The target is a DUF1934 domain-containing protein from Bacillota.

Target sequence: MTEERKKVWLSISGTVKNQEEKDTLEFLTEGALYKEANQSCVTYEESEVSGMEGTITTVCVNAQKVSVIRLGTTNSIMEFERGKRNLTWYSTPYGDVTMGILTKDVFVNYNDEKEPTKVSIDYNIEIEGVTNSQNVLNIKITQ

Starting nanobody, numbered sequentially along the chain: QVQLQESGGGLVQPGGSLRLSCAASGTTVSRSDMGWYRQAPGKERELVASINMFLFRFYAESVEGRFTISRDNVKNTLYLQMNSLKPEDTAMYYCRDERSGSWGQGTQVTVSS

Predicted starting complex, target first:
Amino acid sequence: MTEERKKVWLSISGTVKNQEEKDTLEFLTEGALYKEANQSCVTYEESEVSGMEGTITTVCVNAQKVSVIRLGTTNSIMEFERGKRNLTWYSTPYGDVTMGILTKDVFVNYNDEKEPTKVSIDYNIEIEGVTNSQNVLNIKITQ
Amino acid sequence: QVQLQESGGGLVQPGGSLRLSCAASGTTVSRSDMGWYRQAPGKERELVASINMFLFRFYAESVEGRFTISRDNVKNTLYLQMNSLKPEDTAMYYCRDERSGSWGQGTQVTVSS
């Protein structure tokens, strides 16, 4: 069943840091909010500002679980649930390394209609089992 | 469209140092997977160093401990600091934006006595 799509504004803030550097990127973009199965999703087009031009990103939430799906010039699926570690391969021309995504915390605010209004994800990227960077993703969704 | 411009190459004696720069437009260097490659005469282009959006840095074994990849987010510029240079580091050096597949024009590094 095709769901109705609502036009929304997204305020997206991403911070990455390690012991040597920290970078915060924030931007506003238009997106679409809809329900699919047992989750609410927001989708938007990435741009050169985010470094992923040509990618469509979909963020789906169910209770306190979040999935971030990227399709296009960047293809990935990242799943976030407090305390969960997901492992994947990160390919380099000289071989694959094990990359871990450790979710430190996830917080999703919902309005009275059970639609997400804020998504916050605090996670670590691990390379070969060692923390490489600390990351925070914040998305505010305004109708 | 992504555009990349390398600079900083030149002739240097063994043991010397150079810093290469790659000025970028059409992408955000701090949020892109970026790499430095090199190509010596008669050889294939090879990855020398890379950095991704999660700050993961990779170095080829032949340059580890001698080369450092970095960036200046204000200038939207990628750098390669090359120390303890050897004659075998002689090559044309290119920066690349891995997402778009775009290359710069290259800058020549020549290490000789």

All structures and outcomes below were computed by a predictive model rather than measured.

## Variant 1: p.Ser32Arg and p.Arg57Glu

Against its parent, the starting nanobody, the variant with p.Ser32Arg in CDR1 and p.Arg57Glu in CDR2 was predicted to be the weaker binder. Ser32 had only grazed target Gly51, while Arg57 had formed a salt bridge with target Glu21. The variant could not be placed reliably and was dropped. Repulsion between glutamates was a plausible cause, though neither replacement was tested alone.

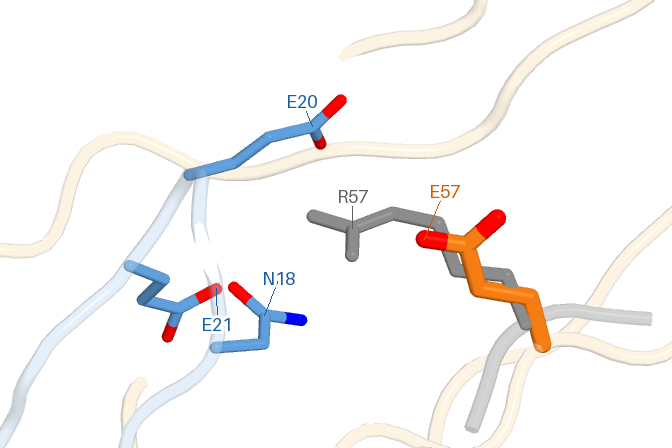
The p.Arg57Glu site, with the old side chain gray, the new one orange, and target Asn18, Glu20 and Glu21 blue. These views use one predicted model apiece and draw its polar contacts as dashes; the description keeps to bonds found in a majority of the models.

## Variant 2: p.Asp33Ile

In the model, p.Asp33Ile in CDR1 made the nanobody a far poorer binder, and the parent stood. Asp33 had no stable contact with the target and the variant's pose was uncertain, so the contacts did not explain the loss.

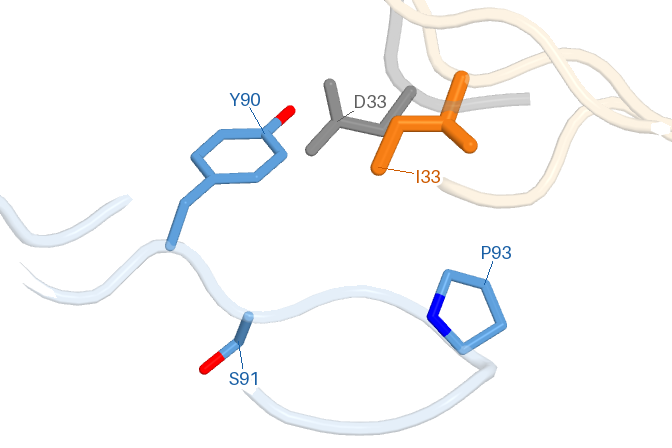
The p.Asp33Ile site with target Tyr90, Ser91 and Pro93.

## Variant 3: p.Asn52Gly and p.Phe54Leu

The computed effect of p.Asn52Gly with p.Phe54Leu, both in CDR2, was strongly negative. Asn52 had rested against target Tyr90 and hydrogen-bonded to it. Phe54 had lain against target Tyr123 and Ile125, its backbone bonded to Asn132 and Ser133. No dependable complex emerged, and the pair was discarded. Either smaller side chain may have left the loop poorly supported.

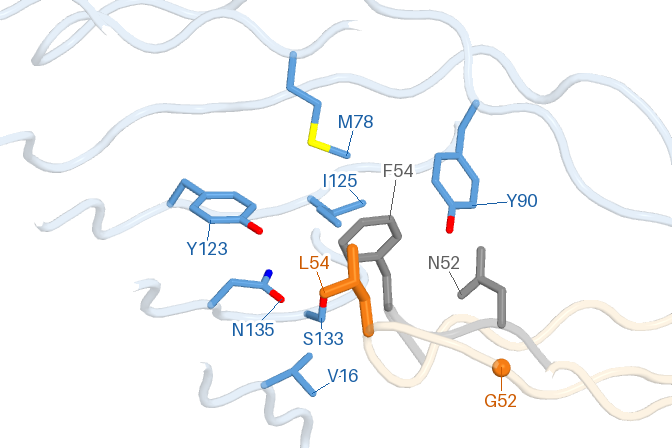
The p.Asn52Gly and p.Phe54Leu sites with target Tyr90, Tyr123 and Ile125.

## Variant 4: p.Phe58Gly

The CDR2 replacement p.Phe58Gly was a predicted setback and was not kept. The ring had covered target Thr92 and Tyr94, whereas glycine scarcely reached Tyr94. Binder Phe54, Leu55 and Phe56 also lost some packing, suggesting that a flexible glycine loosened the whole loop.

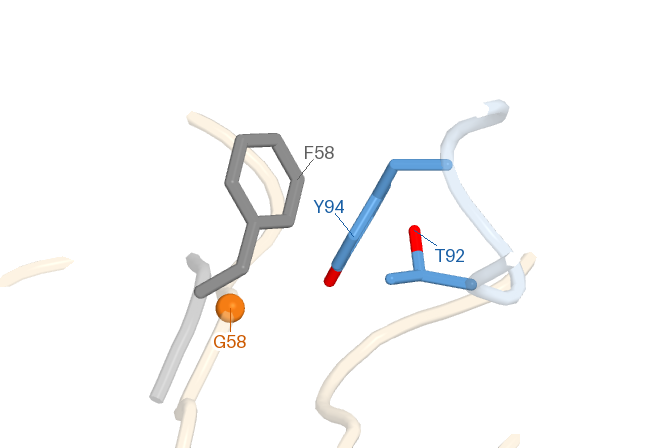
The p.Phe58Gly site with target Thr92 and Tyr94.

## Variant 5: p.Leu55Asn

For p.Leu55Asn in CDR2, the prediction was far worse binding, so leucine stayed. It had nestled among target Val16, Lys17, Asn18, Glu21 and Ser133, with a backbone hydrogen bond to Asn132. The variant had no convincing pose. Asparagine is similar in size but polar, and probably could not replace leucine's hydrophobic packing.

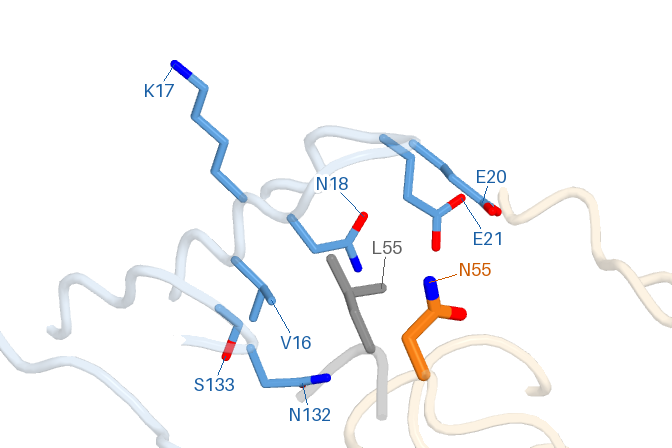
The p.Leu55Asn site with target Val16, Lys17, Asn18 and Glu21.

## Variant 6: p.Arg31Asn and p.Phe54Thr

The binder bearing p.Arg31Asn and p.Phe54Thr fell far short of the parent in the model and was set aside. Arg31, in CDR1, had paired with target Asp23, bonded to the Gly14 and Asp23 backbones, and leaned on Leu25 and Ser50. Losing either its long, charged side chain or the Phe54 ring could explain why no reliable pose was found.

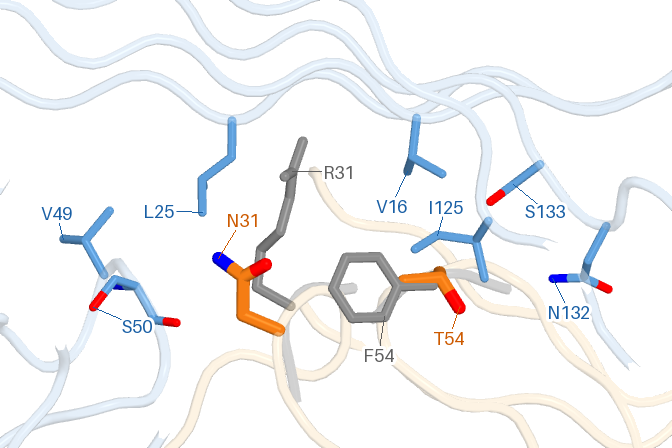
The p.Arg31Asn and p.Phe54Thr sites with target Leu25, Ser50 and Ile125.

## Variant 7: p.Arg57Lys

Compared with the parent, the p.Arg57Lys variant was expected to bind about equally well. The salt bridge moved from target Glu21 to Glu20, while binder Leu55 lost its bond to target Asn132 and binder Arg99 its packing against target Met52. Either positive side chain apparently suited this acidic stretch, and arginine was retained.

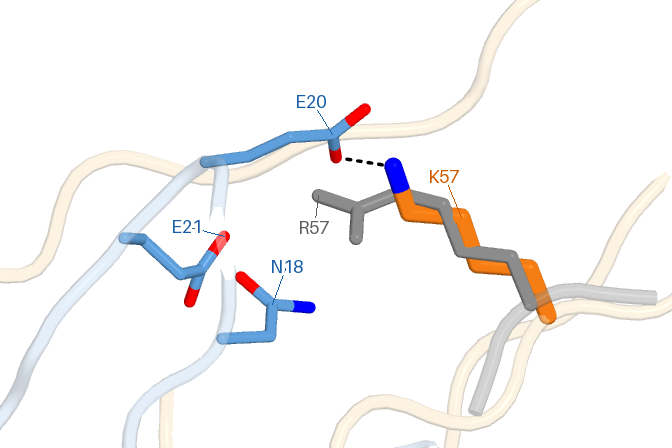
The p.Arg57Lys site with target Asn18, Glu20 and Glu21.

## Variant 8: p.Ser50Thr and p.Phe56Val

Together, p.Ser50Thr and p.Phe56Val in CDR2 strengthened predicted binding, and this variant became the parent. Binder Ser50 had made no lasting contact, but threonine hydrogen-bonded to target Tyr90. Val56 kept phenylalanine's contacts with target Tyr90 and Ile127 and exchanged Asn132 for Met99.

Binder Phe54 also reached target Met99, and the binder's Gly26 backbone bonded to target Glu48. Losses included the salt bridge from binder Arg71 to target Glu21. The new bond to Tyr90 or a more compact hydrophobic fit may have helped, but the two replacements could not be separated.

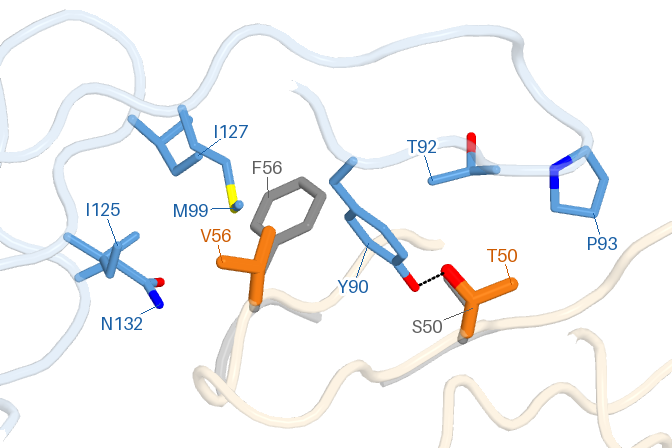
The p.Ser50Thr and p.Phe56Val sites with target Tyr90, Met99 and Ile127.

## Variant 9: p.Leu55Arg and p.Phe58Leu

Combining p.Leu55Arg and p.Phe58Leu had a large negative effect on modelled binding, and neither was kept. Leu55 had occupied its site by target Val16, and Phe58 had spanned target Thr92, Tyr94 and Val97. With no trustworthy pose, forcing a charge into the first site and shrinking the side chain in the second were both possible causes.

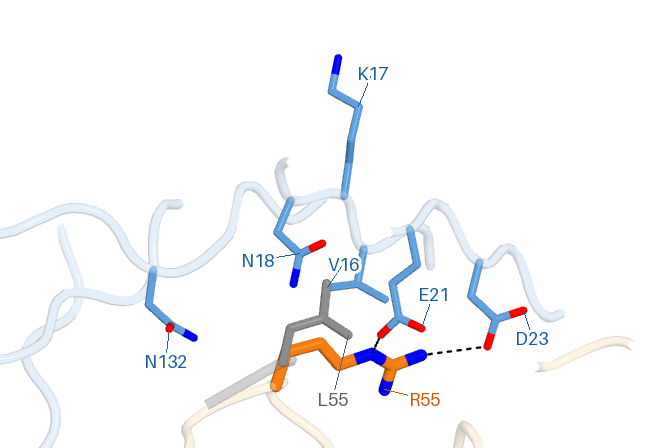
The p.Leu55Arg site with target Val16, Lys17, Asn18 and Glu21.

## Variant 10: p.Arg57Lys

On the newer parent, p.Arg57Lys was predicted to be a wash and was not adopted. Lysine again paired with target Glu20 instead of Glu21, which binder Arg71 picked up. Charge seemed to matter more here than the exact partner.

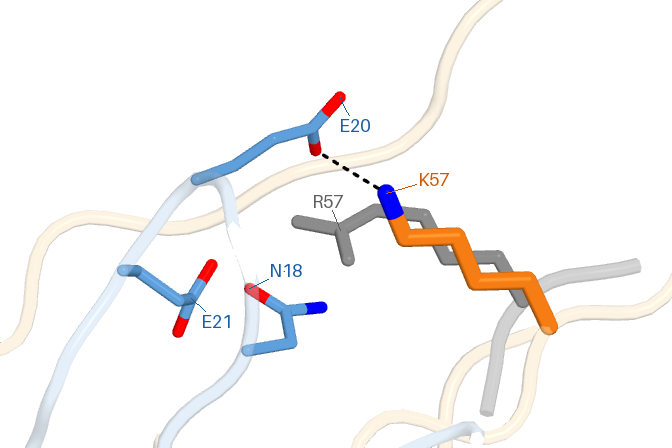
The p.Arg57Lys site with target Asn18, Glu20 and Glu21.

## Variant 11: p.Thr28Ile

For p.Thr28Ile in CDR1, the model indicated no real difference, and threonine stayed. Its hydrogen bonds to the backbone of target Glu48 and Val49 gave way to isoleucine packing against Leu25 and Gly51, while polar contacts around target Asp23 rearranged. The gains and losses presumably cancelled.

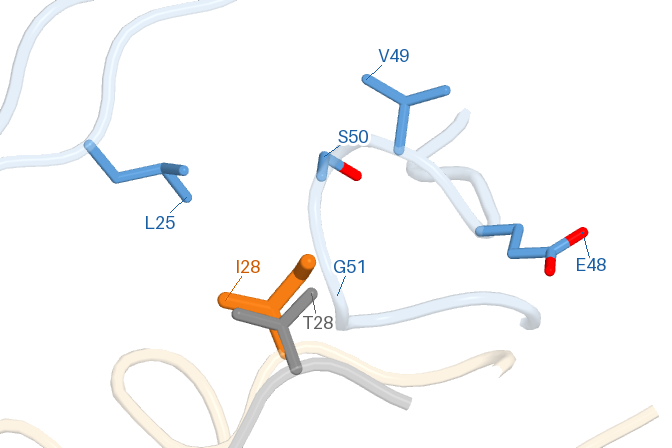
The p.Thr28Ile site with target Leu25, Glu48, Val49 and Gly51.

## Variant 12: p.Leu55His

Relative to the parent, the p.Leu55His variant was computed to bind more weakly and was dropped. Histidine still met target Val16, Asn18 and Glu21, even hydrogen-bonding to Glu21, but lost the Lys17 contact and the backbone bond to Asn132. Binder Arg99 also lost contacts. As with asparagine, a polar side chain seemed a poor substitute for leucine.

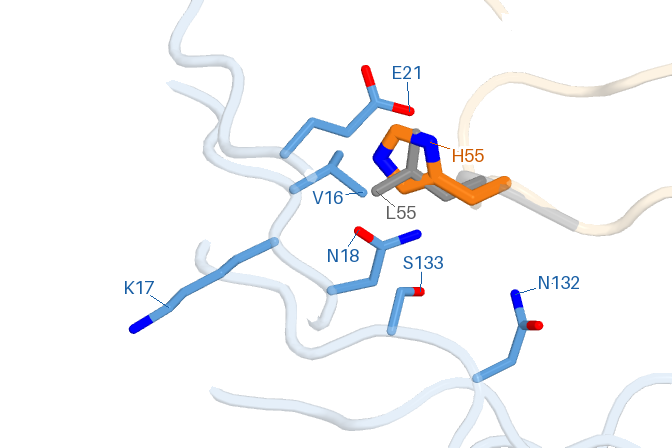
The p.Leu55His site with target Val16, Lys17, Glu21 and Asn132.

## Variant 13: p.Thr27Ile

The CDR1 replacement p.Thr27Ile left predicted binding essentially unchanged and was not carried forward. Threonine had only brushed target Glu48 and Gly51, and isoleucine only brushed Glu48. Although bonds around target Asp23 shifted, this peripheral side chain appeared to contribute little.

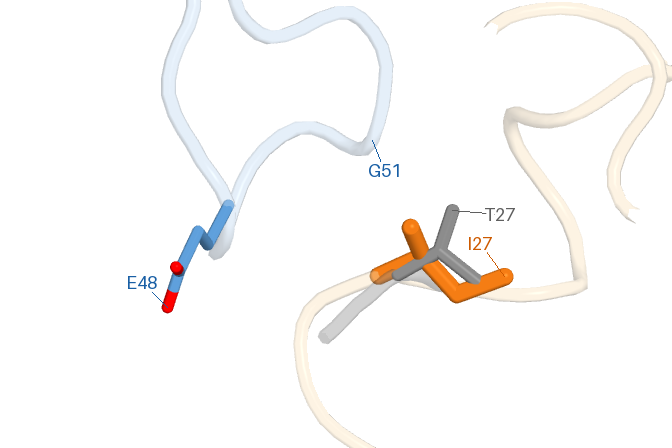
The p.Thr27Ile site with target Glu48 and Gly51.

## Variant 14: p.Arg99Asn

The modelled effect of p.Arg99Asn in CDR3 was positive, making this variant the parent. Arginine had bonded to the backbone of target Gly51 and lain against Met52 and Thr73; asparagine instead hydrogen-bonded to Thr74. Binder Arg31 gained a salt bridge to target Glu46 and a bond to the target's Ser50 backbone, though binder Gly26 and Leu55 gave up contacts. The shorter, neutral residue may have let CDR1 settle better against this target loop.

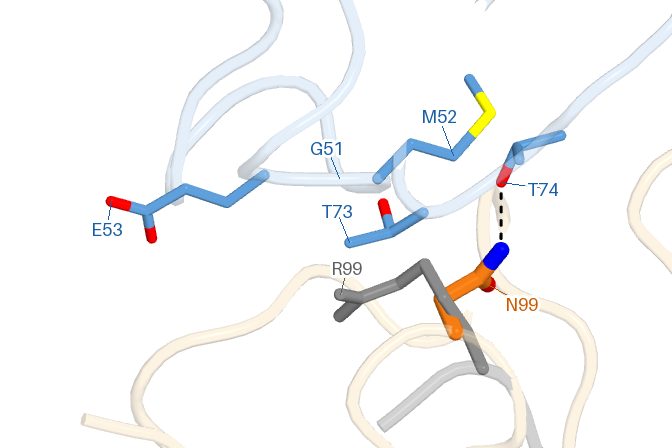
The p.Arg99Asn site with target Gly51, Met52, Thr73 and Thr74.

## Variant 15: p.Ser32Asn

The CDR1 replacement p.Ser32Asn was a predicted improvement and was carried forward. Serine had hardly reached target Gly51 and Met52, whereas the longer asparagine hydrogen-bonded to the Met52 backbone. Binder Met53 and Asn99 now packed against that methionine, and binder Phe58 against target Tyr90, although Asn99 released target Thr74. The amide probably helped secure the loop carrying Met52.

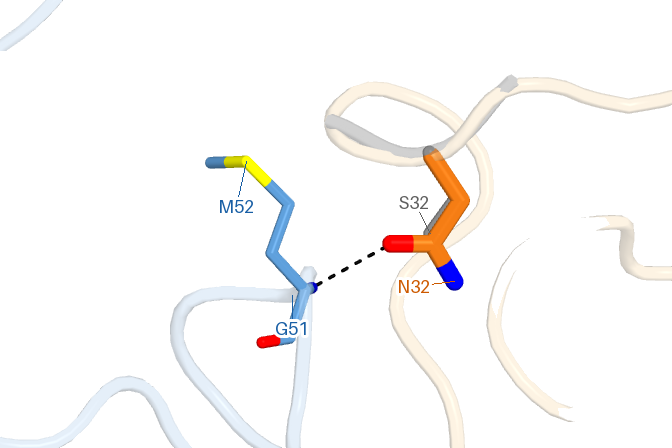
The p.Ser32Asn site with target Gly51 and Met52.

## Variant 16: p.Phe54Ile

The binder bearing p.Phe54Ile was predicted to perform far below the parent and was discarded. The ring had sat against target Met78, Tyr123 and Ile125, and the variant could not be positioned with confidence. This replacement isolated position 54 and suggested that hydrophobicity was insufficient without the ring's reach and flat shape.

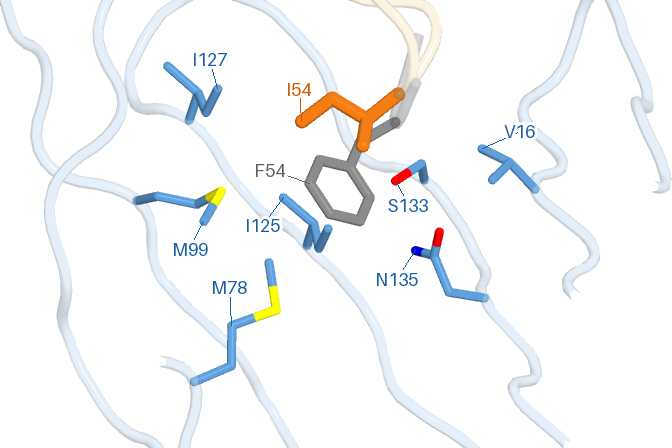
The p.Phe54Ile site with target Met78, Ile125 and Ser133.

## The resulting design

The best design carried p.Ser32Asn, p.Ser50Thr, p.Phe56Val and p.Arg99Asn. Its interface was modelled confidently, and it was predicted to bind far better than the starting nanobody.

Final sequence: QVQLQESGGGLVQPGGSLRLSCAASGTTVSRNDMGWYRQAPGKERELVATINMFLVRFYAESVEGRFTISRDNVKNTLYLQMNSLKPEDTAMYYCRDENSGSWGQGTQVTVSS

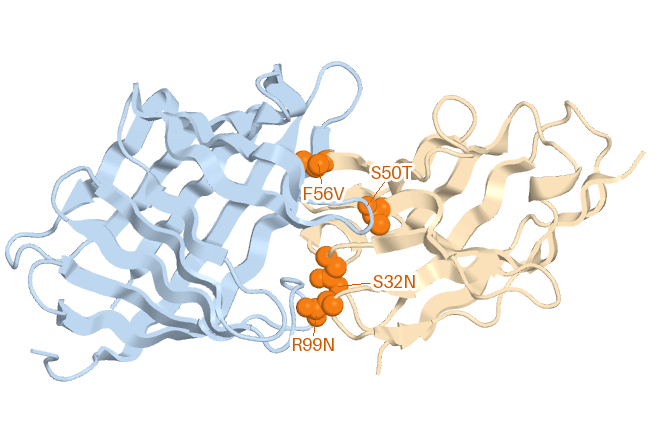
The final complex, with the target pale blue, the binder pale orange and the replaced side chains as orange spheres.

## What the predictions favored

The predictions favored a hydrophobic CDR2 against the target's strands: aromatic Phe54 by target Tyr123 and Ile125, aliphatic Leu55 by target Val16, and Phe58 over target Thr92. Binder position 57 accepted arginine or lysine opposite target Glu20 and Glu21. Binder Thr50 and Val56 were favored as a pair.

Around target Met52, the binder did best with neutral hydrogen-bonding amides at positions 32 and 99, with its Arg31 pairing with target Glu46. Binder positions 27 and 28 each tolerated isoleucine without gain.

The binder changes to avoid were loss of the ring at 54, polar residues at 55, glycine at 58 and isoleucine at 33. Shortening Arg31 or Asn52, placing arginine at 32 or leucine at 58, and reversing the charge at 57 were also suspect, though each was tested only alongside another replacement.